Designing a nanobody against the HPr phosphocarrier protein

The target is an HPr family phosphocarrier protein from a Bacillota bacterium. Proteins of this family relay phosphoryl groups during bacterial sugar uptake.

Target sequence: MKKTIKLTNESGLHARPAGVLVNEAKKYDCDVEINYKDKTVNAKSIMNLLSLGINSGSEISIITNGSDEKKALEAIVNILENELN

Starting nanobody: QVQLVESGGGLVQPGRSLRLSCAASGYTISRDLVAWYRQAPGKQRELVASIDKDLDTEYADSVKGRFTISRDNGKNTVYLQMNSLKPEDTAVYYCNVIDRGYWGQGTQVTVSS

Computed backbone of the complex, before any changes:
């Protein structure tokens, strides 16, 4: 499953927001990936996620594939839209 | 309240080892993603190593094979074993509970001949 969103939180995906995302992604039995421009990374890896350098106002896609893919997508999108600041 | 205290920094010669400790109080870190960051003068803070609740670890390429992160949940402490130190490793090292945003004050590591 895939959903594209625009980040509106003040800090984008820096250390704390990225850590919150990684911890949530690790809860689900599926692949969780973040795509930004021409790069796609495993959202369960803090190193890979931070390597994207995603700032506020950036457009990103969340890609989930597996048994929990729907629950994971909904949870991750909710965090990115409502719970970062 | 919540406090992270780094220790074990110092001045050492290249090729030597140091072990850093990050002791937490006021908060139990056993279920958290914990990391070591470092910041050299005039540079941005960079993530060096991380460890999750299941003891899975990640490392920056510049330290792979030389540094080892570990945790002792019975002591509420995270460690960074730093072997084969290089002048490029000179920085203030910070402990961070990533998902909570808790930071220590840092410990200075200086590698110099």
């Amino acid at each position: 499953m895939k959903k594209t969103i625009k980040l509106t939180n003040e800090s984008g995906l820096h250390a704390r927001p990225a850590g919150v995302l990684v911890n949530e992604a690790k809860k689900y039995d599926c692949d969780v990936e973040i795509n930004y421009k021409d790069k796609t990374v495993n959202a369960k890896s803090i190193m890979n996620l931070l390597s994207l350098g995603i700032n506020s106002g950036s457009e990103i896609s969340i890609i989930t594939n597996g048994s929990d893919e729907k629950k994971a997508l909904e949870a991750i999108v909710n965090i990115l839209e409502n719970e970062l600041n | 309240q919540v406090q992270l205290v780094e220790s074990g920094g110092g001045l050492v010669q290249p090729g030597r080892s140091l072990r850093l400790s990050c002791a937490a109080s006021g908060y139990t870190i056993s279920r958290d993603l914990v990391a070591w960051y470092r910041q050299a003068p005039g540079k941005q803070r960079e993530l060096v190593a991380s460890i999750d609740k299941d003891l899975d670890t990640e490392y920056a390429d510049s330290v792979k094979g030389r540094f080892t992160i570990s945790r002792d949940n019975g002591k509420n402490t995270v460690y960074l074993q730093m072997n084969s130190l290089k002048p490029e490793d000179t920085a203030v090292y910070y402990c961070n509970v990533i998902d909570r945003g808790y930071w220590g004050q840092g410990t200075q590591v200086t590698v110099s001949s």

The site combines a helical stretch of the target, from Ala15 to Lys26, with the loop residues Lys44 and Ser45 and the helical residues Ile46 and Met47. Numbering is sequential along each chain and follows no antibody scheme. Every structure and binding effect described here is computed, not measured.

At the start, the binder's Leu33 in CDR1 and Ile98 in CDR3 rest against target Ile46, while its framework Leu47 meets target Met47. In CDR2, Asp52 forms a salt bridge with target Lys26, and Glu58 lies along target Ser45 and Met47, hydrogen bonding to Ser45 and the Ile46 backbone. Asp99 in CDR3 covers target Gly19 and Val20 and hydrogen bonds to Asn23. Each round changes the binder and is compared with the template, the best design so far.

Round 1 puts valine in place of Ser50 and tryptophan in place of Asp52, both in CDR2. The pair is expected to hurt, and the template stays. Ser50 only grazes target Ile46, but Asp52 pairs with target Lys26, a charge interaction that tryptophan cannot make. The variant cannot be placed reliably, so its new contacts are unknown.

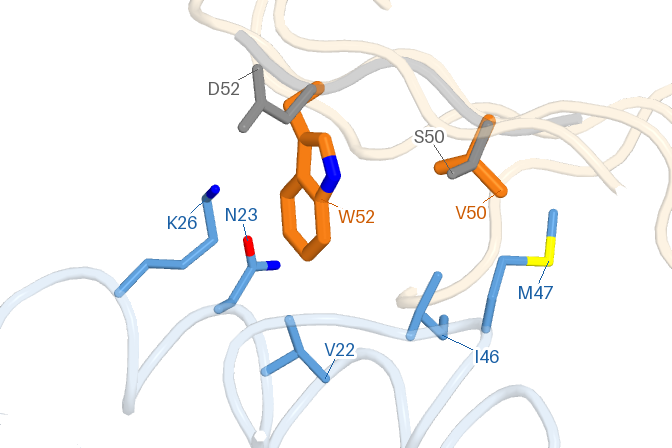
Trp52 and Val50 near target Val22, Lys26 and Ile46, with old side chains in gray, new ones in orange and target residues in blue. Each close-up shows one of several predicted models, with close polar atoms joined by dashes; the discussion ignores those that don't recur across predictions.

Round 2 tries tyrosine in place of both Ser50 and Asp99, with serine in place of Gly101 in CDR3. The modelled interface deteriorates sharply, and no dependable arrangement emerges. Asp99 fits against target Gly19 and Val20 while bonding to Asn23, and a large ring may not suit that space. The other two changes could also contribute.

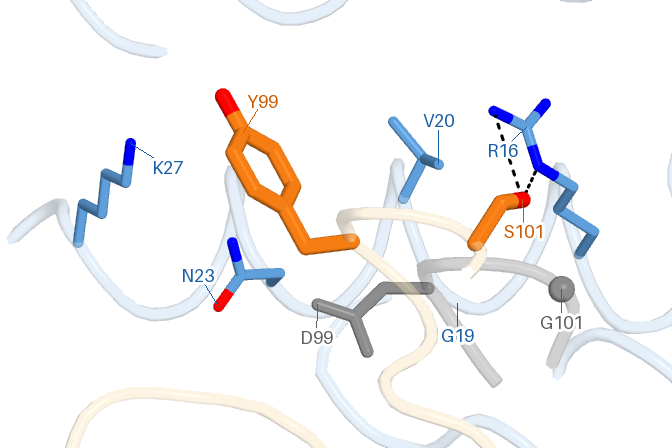
Tyr99 and Ser101 beside target Arg16, Gly19, Val20 and Asn23.

In round 3, asparagine goes in place of Ser50 and lysine in place of Arg100 in CDR3. This is a better predicted binder and becomes the template. Asn50 reaches target Ile46, which serine scarcely touched, and the binder's Leu47 now meets Ile46 too. Lys100 is as marginal to target Arg16 as arginine was, so fuller coverage of Ile46 is the likelier explanation.

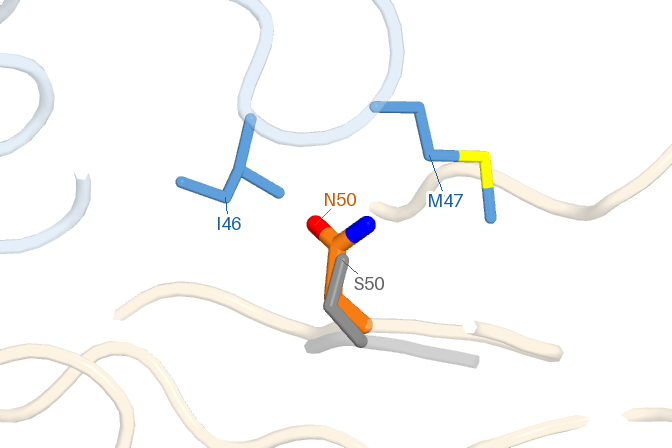
Asparagine in place of Ser50, near target Ile46 and Met47.

Round 4 uses leucine in place of Tyr59 in CDR2 and glutamate in place of Asp99. Predicted binding is essentially unchanged, so neither is kept. Either residue at 59 just brushes target Met47. The longer Glu99 retains the hydrogen bond to target Asn23 and contact with Gly19 but packs less widely, and binder Leu33 loses a contact with target Val22 present in the template.

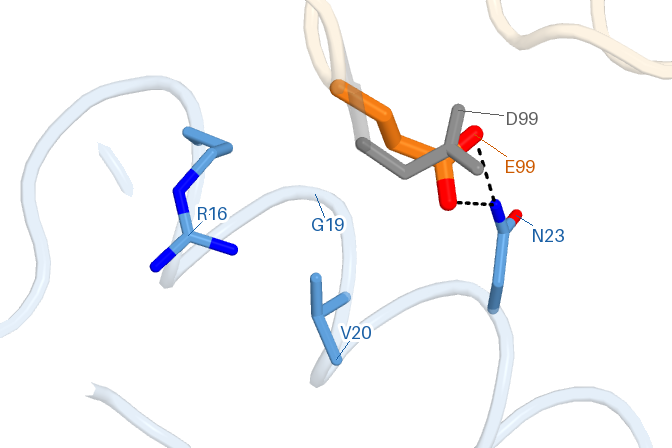
Glutamate in place of Asp99, facing target Gly19, Val20 and Asn23.

Round 5 introduces tyrosine in place of Leu33 and glutamine in place of Gly101. The result is a poorer predicted binder with no trustworthy placement, and it is dropped. Leu33 lies against target Val22 and Ile46, where a rigid ring may fit less well than a compact aliphatic side chain. The effect of enlarging Gly101, near target Arg16, cannot be separated out.

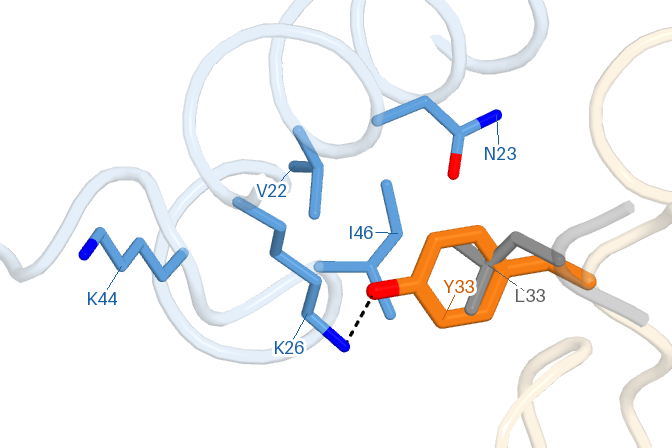
Tyrosine in place of Leu33, near target Val22, Asn23 and Ile46.

Round 6 combines tyrosine in place of Asp52, histidine in place of Tyr59 and glutamate in place of Asp99. The modelled interface improves, and all three enter the template. Where Asp52 made a salt bridge, Tyr52 lies against target Val22, Lys26 and Ile46 and hydrogen bonds to the backbone of Lys44 and Ile46. Target Lys26 finds new partners in the binder's Asp54 and Asp56, also in CDR2.

These gains appear to outweigh the loss of binder Leu33's contact with target Val22, and of the contacts that binder Leu47 and Ile98 made with target Ile46. His59 remains peripheral and Glu99 reproduces the aspartate's contacts, so Tyr52 is the probable source, though it is not tested alone.

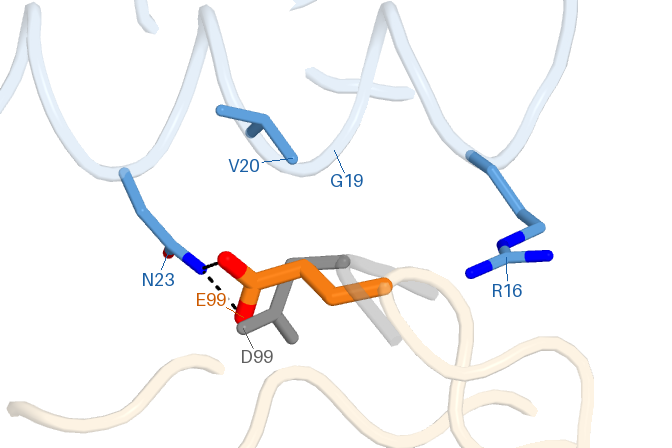
Glutamate in place of Asp99, alongside target Arg16, Gly19, Val20 and Asn23.

Round 7 places alanine at Asp32 in CDR1 and aspartate at Lys100. These changes are expected to help and are carried forward. Position 32 has no lasting target contact in either form, and position 100 still only skims target Arg16. Elsewhere, binder Lys53 settles against target Asn23 and Ile98 regains target Ile46, while Glu99 packs less against Asn23. Any benefit seems indirect.

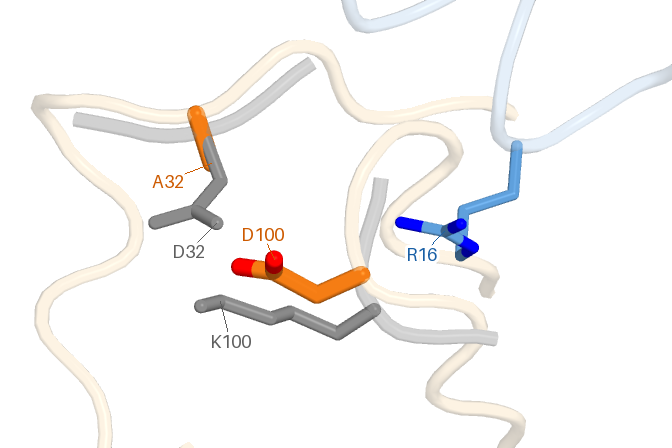
Asp100 and Ala32, shown with target Arg16.

Round 8 puts valine in place of Lys53 in CDR2, tyrosine in place of His59 and lysine in place of Asp100. Again the variant is a better predicted binder, and it takes over as the template. Val53 touches target Asn23 less than lysine did, and the two restored residues stay at the margins, by target Met47 and Arg16. The contacts do not explain the gain.

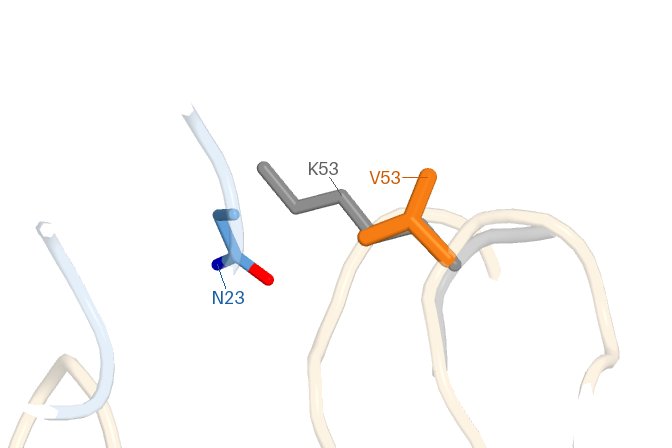
Valine in place of Lys53, next to target Asn23.

Round 9 tests leucine in place of Tyr59 and tryptophan in place of Gly101. The modelled interface deteriorates, and the template stands. Leu59 hardly reaches target Met47, like the tyrosine before it, while Trp101 adds contact with target Ala15. Added contact is evidently no guarantee; the loop may depend on glycine's small size or flexibility.

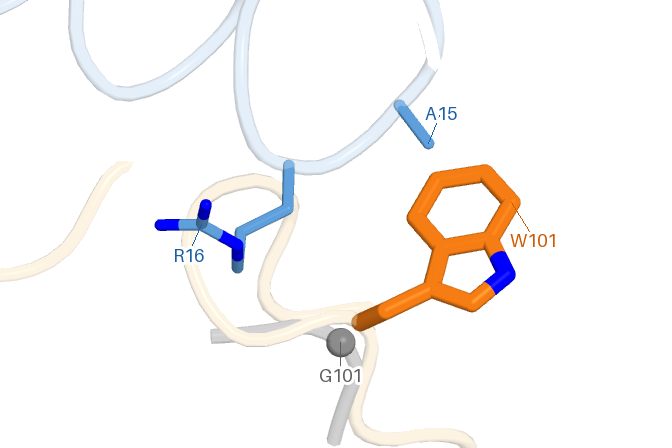
Tryptophan in place of Gly101, beside target Ala15 and Arg16.

Round 10 has isoleucine in place of Leu33, asparagine in place of Tyr52 and serine in place of Asp54. This set is expected to hurt greatly and is discarded. Ile33 extends its contacts from target Ile46 to Val22 and Asn23, and binder Glu58 gains bonds to the target backbone. However, Asn52 keeps only the contact with target Lys26, losing both backbone hydrogen bonds, and Ser54 gives up its salt bridge. Those losses probably dominate.

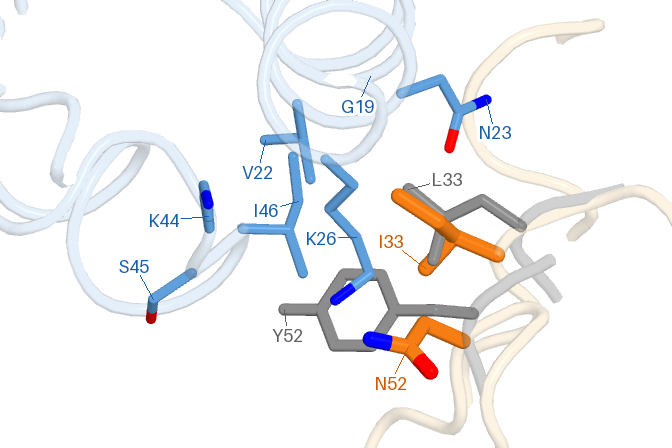
Asn52 and Ile33 among target Val22, Asn23, Lys26, Lys44 and Ile46.

Round 11 brings alanine in place of Leu33, methionine in place of Glu58 and glycine in place of Tyr59. The variant is a far poorer predicted binder, with no credible position on the target, and is not retained. Alanine offers little surface to target Ile46, methionine lacks the carboxylate that bonds to target Ser45, and glycine may loosen the strand. Any of these could matter.

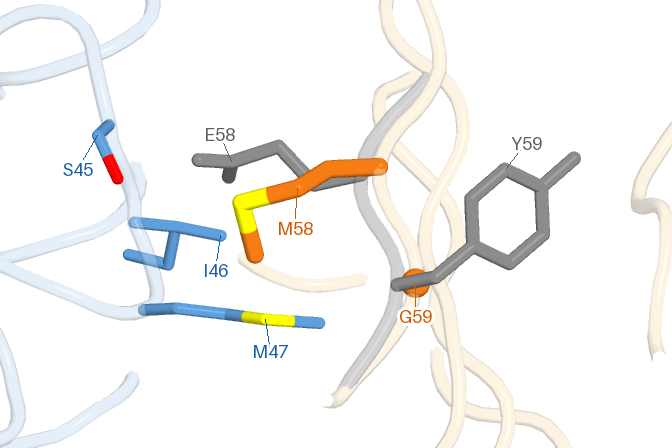
Met58 and Gly59 near target Ser45, Ile46 and Met47, with the variant overlaid on the earlier design's pose.

Round 12 pairs tyrosine in place of Leu33 with serine in place of Asp54. The modelled interface deteriorates markedly, leaving the template as it is. Tyr33 keeps target Ile46 and reaches Gly19, but binder Glu99 loses Gly19 and Ile98 loses target Ala15, suggesting that the ring displaces CDR3. Ser54 also forfeits the salt bridge to target Lys26.

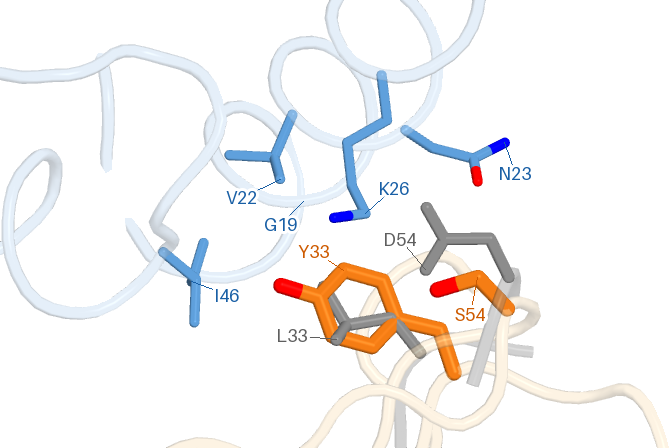
Tyr33 and Ser54 near target Gly19, Lys26 and Ile46.

In round 13, lysine stands in place of Asn50 and tyrosine in place of Glu99. Together they are expected to hurt badly, and the variant, whose placement is uncertain, is set aside. Lysine would bring a charge toward the nonpolar target Ile46. Tyrosine may crowd target Gly19 and Val20, where glutamate fits; it also appeared in the large setback of round 2.

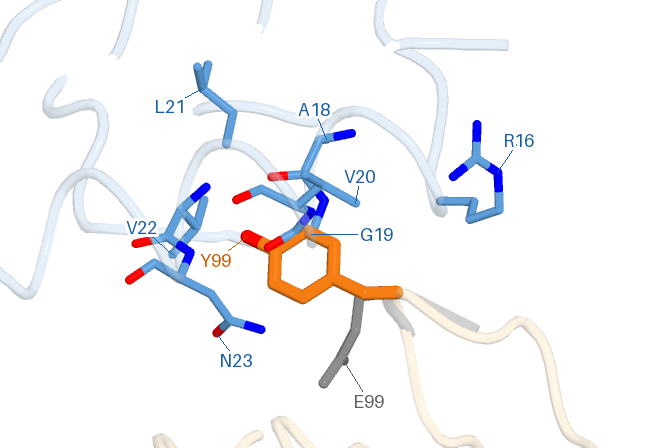
Tyr99 by target Gly19, Val20 and Asn23, with the variant superposed on the earlier design's pose.

Round 14 tries phenylalanine in place of Tyr52, serine in place of Val53 and tyrosine in place of Gly101. A much poorer predicted binder results, and the template holds. Phe52 still covers target Val22, Lys26 and Ile46, but without a hydroxyl it makes neither backbone hydrogen bond. Ser53 leaves target Asn23, and Glu99 leaves target Val20. New contact between Tyr101 and target Arg16, and a backbone bond from Glu58, do not compensate. The hydroxyl looks important, although it is not the only difference.

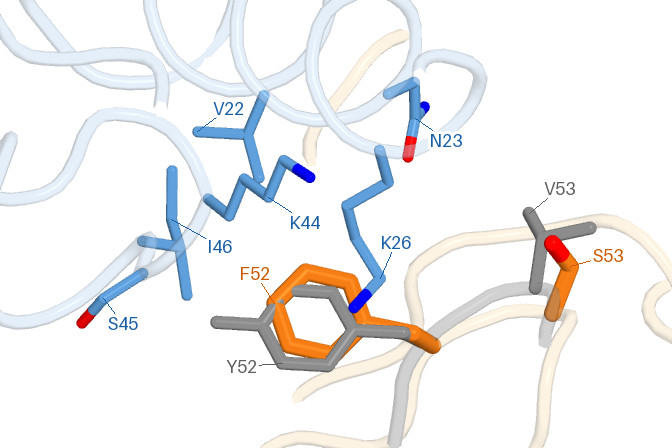
Phe52 and Ser53 near target Val22, Asn23, Lys26, Lys44 and Ile46.

Round 15 uses serine in place of Val53, proline in place of Asp54 and tryptophan in place of Asp56. The modelled interface deteriorates severely, so none is adopted. Ser53 and Pro54 make no steady target contact, and both salt bridges to target Lys26 vanish, although Trp56 lies against Lys26 and Lys44. Binder Glu58 gains backbone bonds, but Tyr52 loses its own, along with its contact to target Val22. Even an unchanged residue seems to rely on the loop around it.

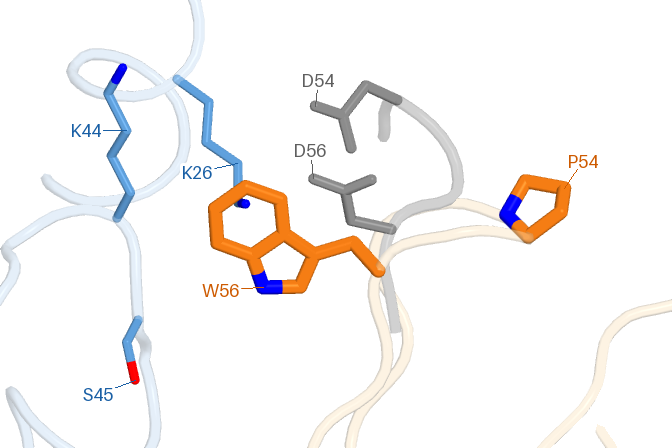
Trp56 and Pro54 with target Lys26, Lys44 and Ser45.

Round 16 sets asparagine in place of Asp54 and valine in place of Glu99. The pair is expected to hurt and is not kept. Asn54 resembles aspartate in shape but, lacking its charge, only grazes target Lys26. Val99 preserves contact with target Gly19 and Val20 but cannot hydrogen bond to Asn23. Shape alone appears insufficient for at least one of these positions.

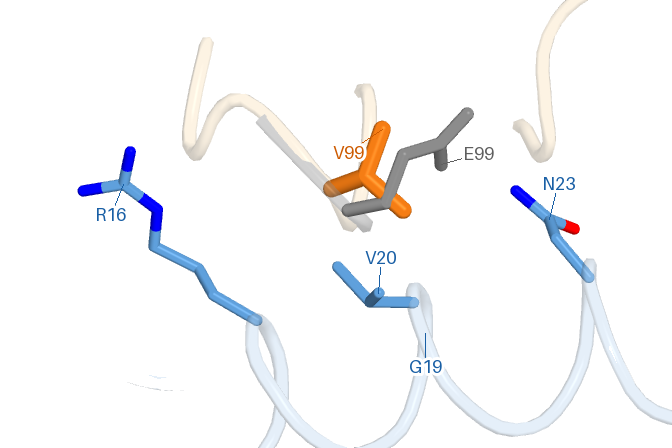
Valine in place of Glu99, facing target Gly19, Val20 and Asn23.

Round 17 introduces glycine in place of Leu33, glutamate in place of Asp56 and tryptophan in place of Tyr59. This is a far poorer predicted binder, and the template remains. Glu56 maintains the salt bridge to target Lys26 and Trp59 stays peripheral, whereas Gly33 abandons target Ile46. The binder also loses Tyr52's bond to target Lys44, Ile98's contact with Ala15 and Glu99's with Val20. Leu33 may therefore support both neighboring loops.

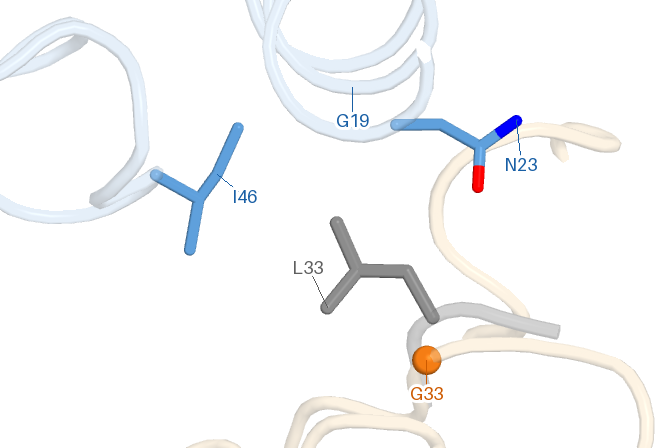
Glycine in place of Leu33, near target Gly19, Asn23 and Ile46.

Round 18 puts tryptophan in place of Tyr52, glutamine in place of Asp54 and serine in place of Glu58. The changes are expected to hurt considerably and are rejected. No reliable complex is obtained, but the variant alters three polar anchors at once: the hydroxyl that meets the target backbone, a charge facing target Lys26 and the carboxylate at target Ser45.

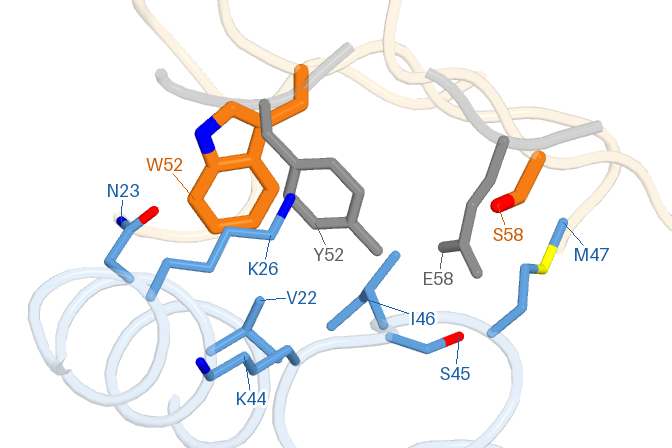
Trp52 and Ser58 near target Lys26, Lys44, Ser45, Ile46 and Met47.

Round 19 tests alanine in place of Val53 and valine in place of Glu99. The modelled interface deteriorates, and the template is unchanged. Ala53 loses a faint contact with target Asn23, and Val99 again covers target Gly19 and Val20 without bonding to Asn23. Binder Ile98 loses target Ile46, while Glu58 gains a bond to its backbone. The parallel with round 16 suggests that the hydrogen bond from position 99 is worth keeping.

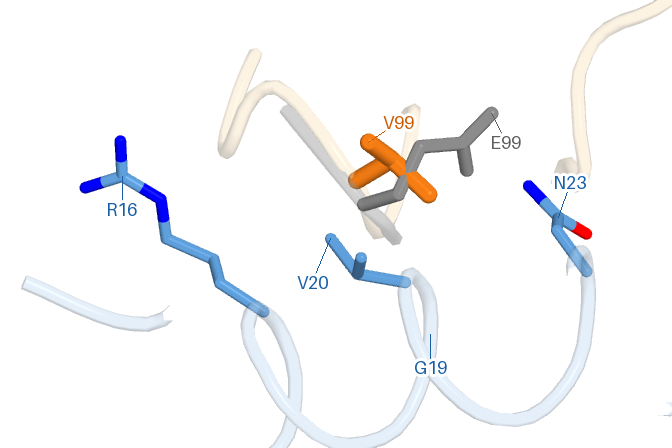
Valine in place of Glu99, with target Arg16, Gly19, Val20 and Asn23.

The best design is the template from round 8, a far better predicted binder than the starting nanobody, with a confidently modelled interface. It differs from the start by Ala32, Asn50, Tyr52, Val53, Glu99 and Lys100.

Final nanobody: QVQLVESGGGLVQPGRSLRLSCAASGYTISRALVAWYRQAPGKQRELVANIYVDLDTEYADSVKGRFTISRDNGKNTVYLQMNSLKPEDTAVYYCNVIEKGYWGQGTQVTVSS

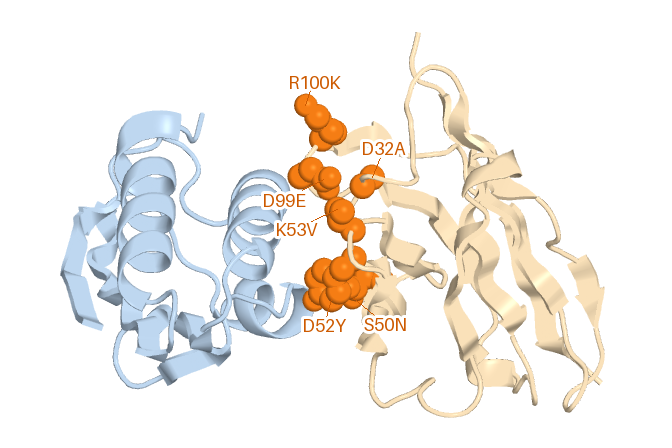
The whole final complex, with the target in pale blue, the binder in pale orange and side chains that differ from the start as orange spheres.

The predictions favor a binder that surrounds target Ile46 with moderately sized side chains, here Leu33, Asn50 and Ile98, while its Leu47 covers target Met47. At position 52 they favor tyrosine, whose ring meets target Val22, Lys26 and Ile46 and whose hydroxyl can reach the target backbone. They also favor acidic residues at 54 and 56 for target Lys26, glutamate at 58 for target Ser45, and glutamate or aspartate at 99 to lie over target Gly19 and Val20 and bond to Asn23. Binder positions 32, 53, 59 and 100 contribute little direct contact.

The models argue against rings or very small residues at binder position 33, bulky or long charged residues at 50, any tested substitute for Tyr52, loss of the acids at 54, 58 or 99, and replacement of Gly101. Because every round combines changes, these preferences are inferences, strongest where the same lost interaction accompanies a poorer prediction more than once.